# Fitting a minibinder to a hydrogenase maturation protease

The binder covered a patch on a hydrogenase maturation protease from sulfur-oxidizing symbionts, where helices and a loop presented nonpolar side chains beside a cluster of acidic ones. All structures and binding effects described here were computed, not measured.

Target sequence: MPPILLIGYGNLARGDDALGPLLLDRIRPWIKQQGLPVDLLQEHQLQAELIMDLRERDLVIFIDASVGINSAIDFRRVEPEDNSSFTTHAVSPGTLLKTCINLYAEAPADTYVLSIRGYDFSLGEALSQQAAENLVAAIEFLKKHLNKRITETTGKPA

Starting binder sequence: SGGEIMIVTARVPLGDPSVKLTDDEVREMLRLIKELLEGLGARVVRLEYRVRNGEVEITVIAESENPDDPEVIYLVWLGTYIIVARFIKRARNR

Leu36 and Leu40 of the binder's first helix lay against target Leu103. Its second helix, carrying positions 74 to 89, ran from target Phe86 past Met52 to the acidic Glu43, Glu49 and Asp53. Each variant was compared with the parent sequence, the best design up to that point.

## 1. L78A

Replacing Leu78 with alanine left predicted binding unchanged. Leucine had touched target Phe86, Thr99 and Leu103, whereas alanine reached only Phe86. Binder Ile82 gained contact with target Tyr104, perhaps compensating. The parent sequence was retained.

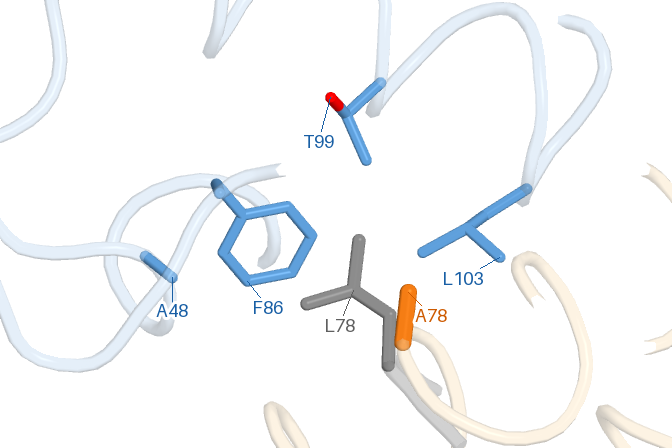
L78A near target Phe86, Thr99 and Leu103, with the old side chain gray, the new one orange and target residues blue. Dashes in these pictures mark polar contacts in a single prediction; the text counts only contacts that most of the models share.

## 2. L75Y and I82T

Together, L75Y and I82T reduced predicted binding and were discarded. Tyr75 added a hydrogen bond to target Asn102, but the smaller, polar Thr82 lost target Leu103, as did binder Leu78. Poorer nonpolar packing may have outweighed the new bond, though neither replacement could be blamed individually.

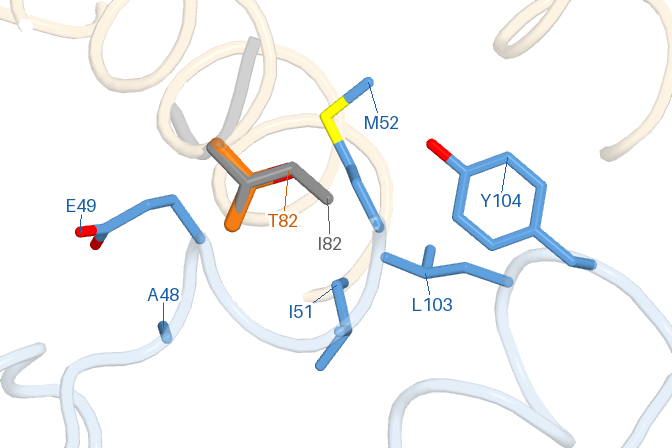
I82T beside target Ala48, Glu49, Ile51 and Leu103.

## 3. I83Y and K89D

With I83Y and K89D, predicted binding was essentially unchanged. Tyr83 preserved isoleucine's contact with target Met52 and hydrogen-bonded to Tyr104, while Asp89 gave up lysine's salt bridges to target Glu43 and Glu49. Gain and loss may have cancelled, or both may have mattered little. Neither replacement was kept.

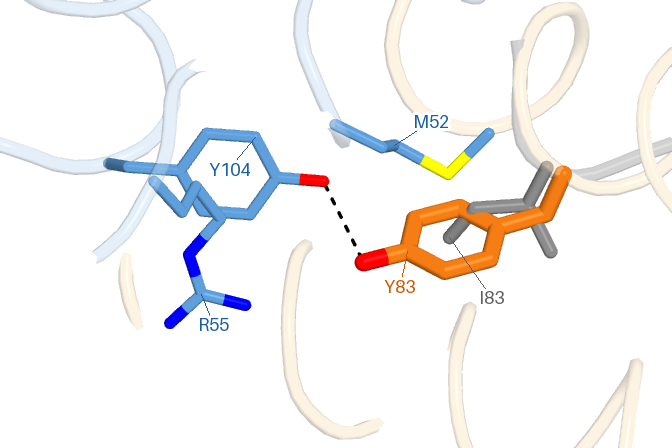
I83Y near target Met52 and Tyr104.

## 4. Y74L and L78S

The pair Y74L and L78S greatly reduced predicted binding and was dropped. Leu74 lost tyrosine's contact with target Phe86, and Ser78 no longer reached Thr99 or Leu103. The binder settled differently, losing contacts with target Thr88, Ile51 and Met52. Since alanine had been tolerated at 78, serine's polarity or the simultaneous loss of Tyr74 may have been responsible.

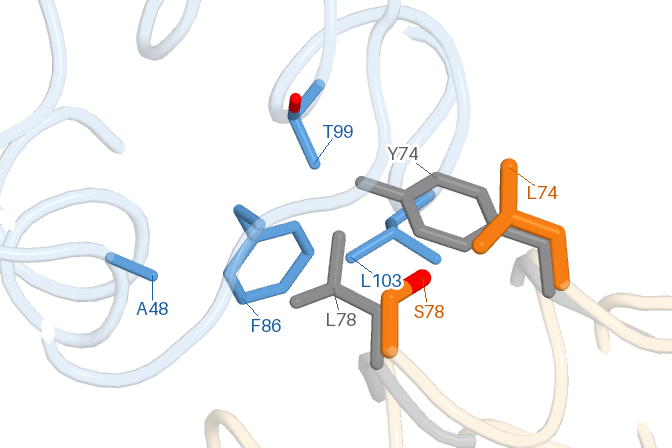
Y74L and L78S with target Phe86, Thr99 and Leu103.

## 5. I82R and I83N

Introducing I82R and I83N sharply reduced predicted binding. The isoleucines had covered target Ala48, Glu49, Ile51, Met52 and Leu103, but the variant could not be placed reliably, so its contacts were unknown. Charged and polar side chains probably suited this largely nonpolar patch poorly. The parent sequence stood.

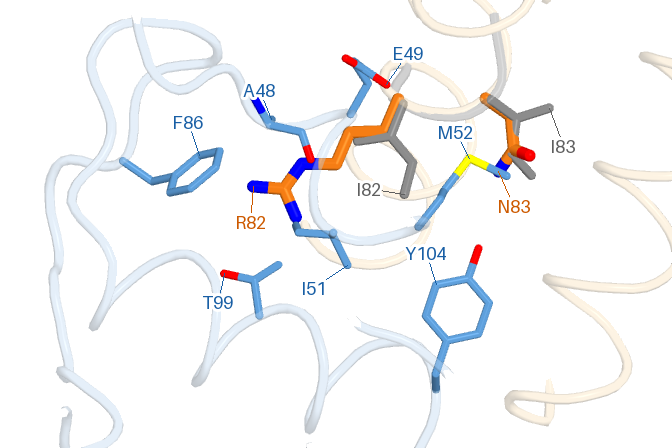
I82R and I83N laid onto the parent's pose, near target Ala48, Glu49, Ile51 and Met52.

## 6. I83Y and R86E

Combining I83Y with R86E reduced predicted binding, and both were set aside. Arg86 had formed salt bridges with target Glu49 and Asp53 and a hydrogen bond to the Glu49 backbone. Glutamate kept only the contact with Met52, and binder Lys89 also lost its bridge to Glu49. Tyr83 made the same contacts as in variant 3, so suspicion fell on the negative charge placed beside the target's acids.

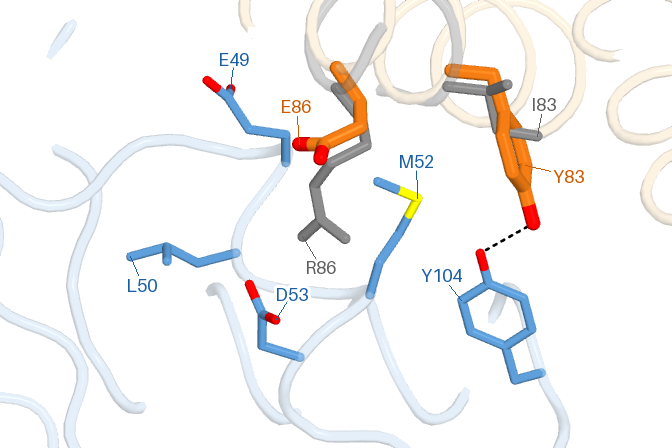
R86E and I83Y near target Glu49, Met52, Asp53 and Tyr104.

## 7. Y74R

Y74R improved predicted binding. Tyrosine had rested against target Phe86, whereas arginine merely grazed Asn102. These contacts did not explain the gain, but they suggested that a ring was unnecessary here. This variant became the parent sequence.

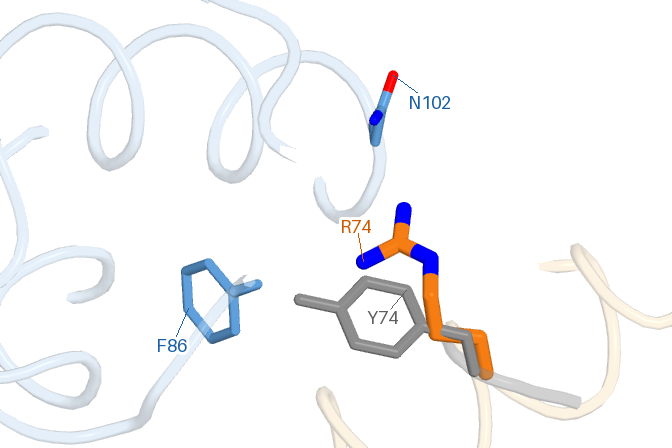
Y74R near target Phe86 and Asn102.

## 8. L40S and I82V

Predicted binding was reduced when L40S accompanied I82V. Ser40 lost leucine's contact with target Leu103, and Val82 fell short of Met52, which Ile82 touched in the new parent. Binder Arg86 also lost its hydrogen bond to the target Glu49 backbone. Either shortened side chain could have loosened the packing, and neither was carried forward.

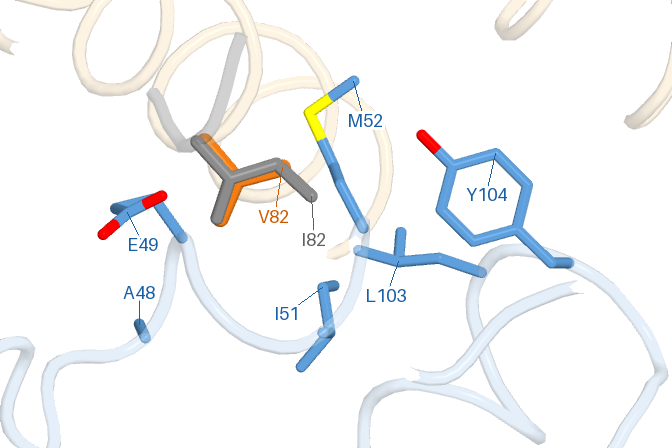
I82V beside target Ala48, Glu49, Ile51 and Met52.

## 9. L36V

L36V made no appreciable difference to predicted binding and was not adopted. Leucine had spanned target Leu103 and Tyr104, while the shorter valine met only Tyr104. Binder Leu78 also lost Leu103, and Arg86 its bonds to target Glu49. The contacts did not reveal why these losses were tolerated.

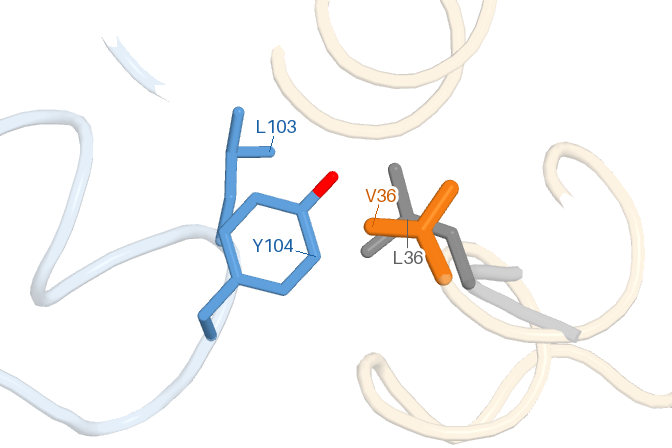
L36V beside target Leu103 and Tyr104.

## 10. L75F

Exchanging Leu75 for phenylalanine reduced predicted binding, so leucine stayed. Both side chains touched target Asn102 and Leu103, leaving no lost contact to explain the result. Tyrosine here had also been part of an unfavorable variant, hinting that a bulky ring fitted poorly.

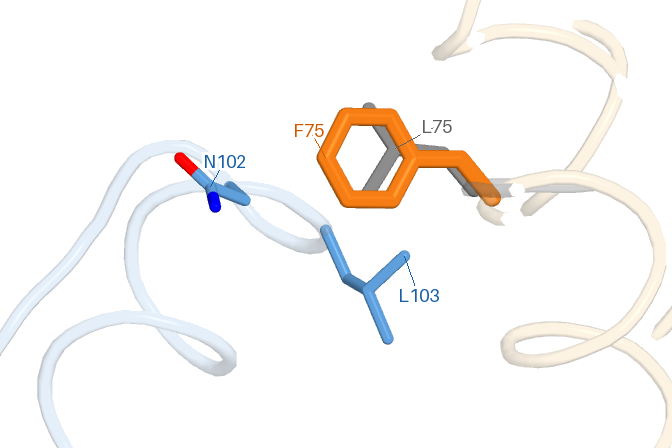
L75F against target Asn102 and Leu103.

## 11. L36G and L78E

The replacements L36G and L78E reduced predicted binding and were not retained. Glycine abandoned target Leu103 and Tyr104. Glu78 lost Thr99 and held a charge against the nonpolar Phe86 and Leu103, a plausible penalty. Binder Trp77 and Ile82 gained contact with target Phe86, while contacts around Glu49 were rearranged. The two replacements' effects could not be separated.

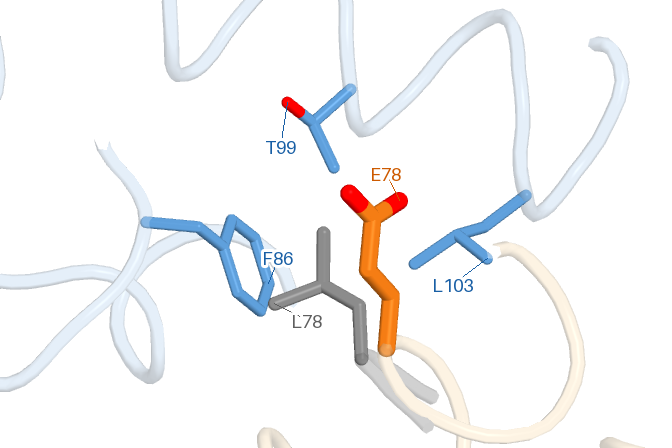
L78E among target Phe86, Thr99 and Leu103.

## 12. L75N and R86Y

Pairing L75N with R86Y improved predicted binding, giving a new parent sequence. Asn75 kept target Leu103 but lost Asn102. Tyr86 retained Met52 while surrendering arginine's bonds to Glu49 and Asp53, and binder Lys89 lost its bridge to Glu49. An aromatic ring can suit methionine and, unlike glutamate, would not repel the nearby acids. Still, the contacts showed only losses, and neither replacement could be credited alone.

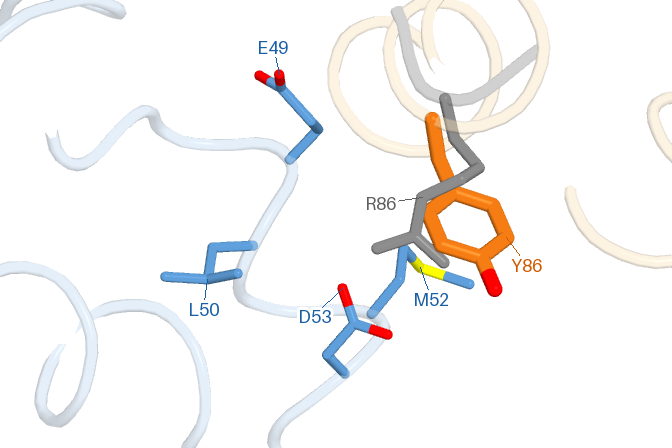
R86Y near target Glu49, Met52 and Asp53.

## 13. K89R

With K89R, predicted binding improved, and arginine entered the parent sequence. Lysine had formed a salt bridge with target Glu43 and touched Glu49, whereas arginine paired with Asp53. Its longer reach and broad guanidinium group may have suited this carboxylate, which had lost its binder partner when Arg86 was replaced.

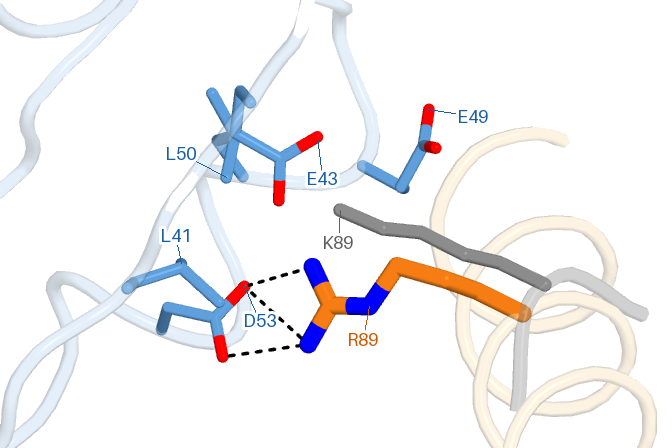
K89R among target Glu43, Glu49 and Asp53.

## 14. L36K

L36K caused a large reduction in predicted binding and was rejected. Lysine still touched target Tyr104 but traded leucine's nonpolar contact with Leu103 for a hydrogen bond to its backbone. Binder Leu78 lost target Thr99, while Ile82 gained Tyr104. The new bond probably could not repay the cost of putting a charge in nonpolar surroundings.

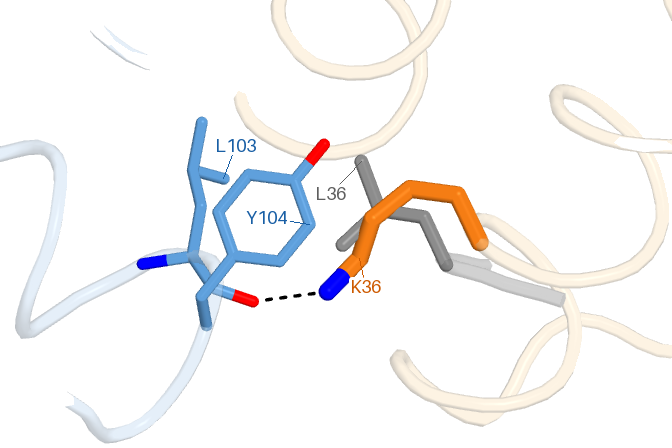
L36K beside target Leu103 and Tyr104.

## 15. L36V

On the current parent sequence, L36V reduced predicted binding, so Leu36 remained. Valine again kept target Tyr104 and lost Leu103, and this time binder Ile82 lost target Glu49. The same replacement had been neutral in variant 9, suggesting that its cost depended on the rest of the interface.

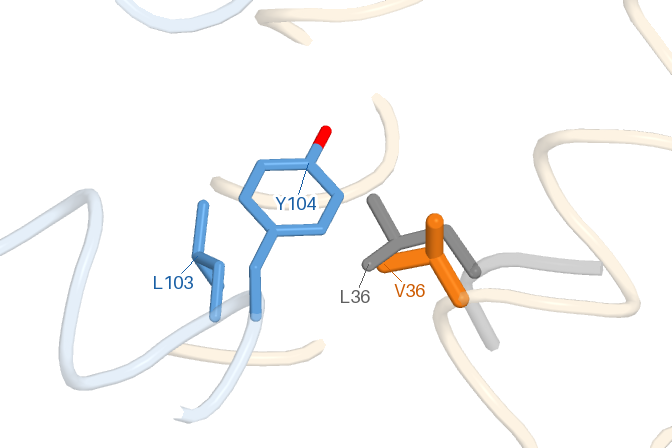
L36V near target Leu103 and Tyr104.

## The resulting design

Variant 13 was the best overall, carrying Y74R, L75N, R86Y and K89R. Its predicted binding was greatly improved over the start, and its interface was modelled with confidence.

Final binder sequence: SGGEIMIVTARVPLGDPSVKLTDDEVREMLRLIKELLEGLGARVVRLEYRVRNGEVEITVIAESENPDDPEVIRNVWLGTYIIVAYFIRRARNR

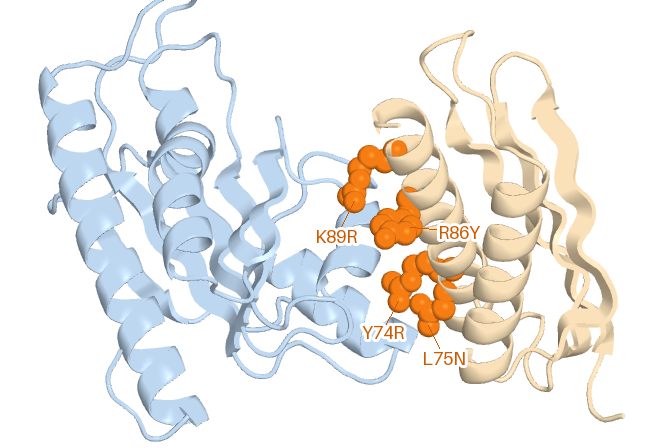
The final complex, with the target pale blue, the binder pale orange and side chains differing from the start as orange spheres.

The predictions favored a nonpolar center: binder Leu36, Leu40 and Leu78 around target Leu103, and Ile82 and Ile83 against the helix bearing Met52. Position 36 had the clearest preference for leucine, while 78 tolerated alanine. Binder Tyr81 hydrogen-bonded to target Thr88 but was never varied.

Toward the edges, the predictions favored arginine at 89, facing target Asp53, and arginine at 74, although it made no steady contact in the final model. Asparagine at 75 and tyrosine at 86 were favored as a pair.

They argued against a charge at 36 and a bulky ring at 75. Less certainly, because the evidence came from paired replacements, they also disfavored an acid at 86, polar or charged side chains at 78, 82 and 83, and shorter ones at 40 and 82.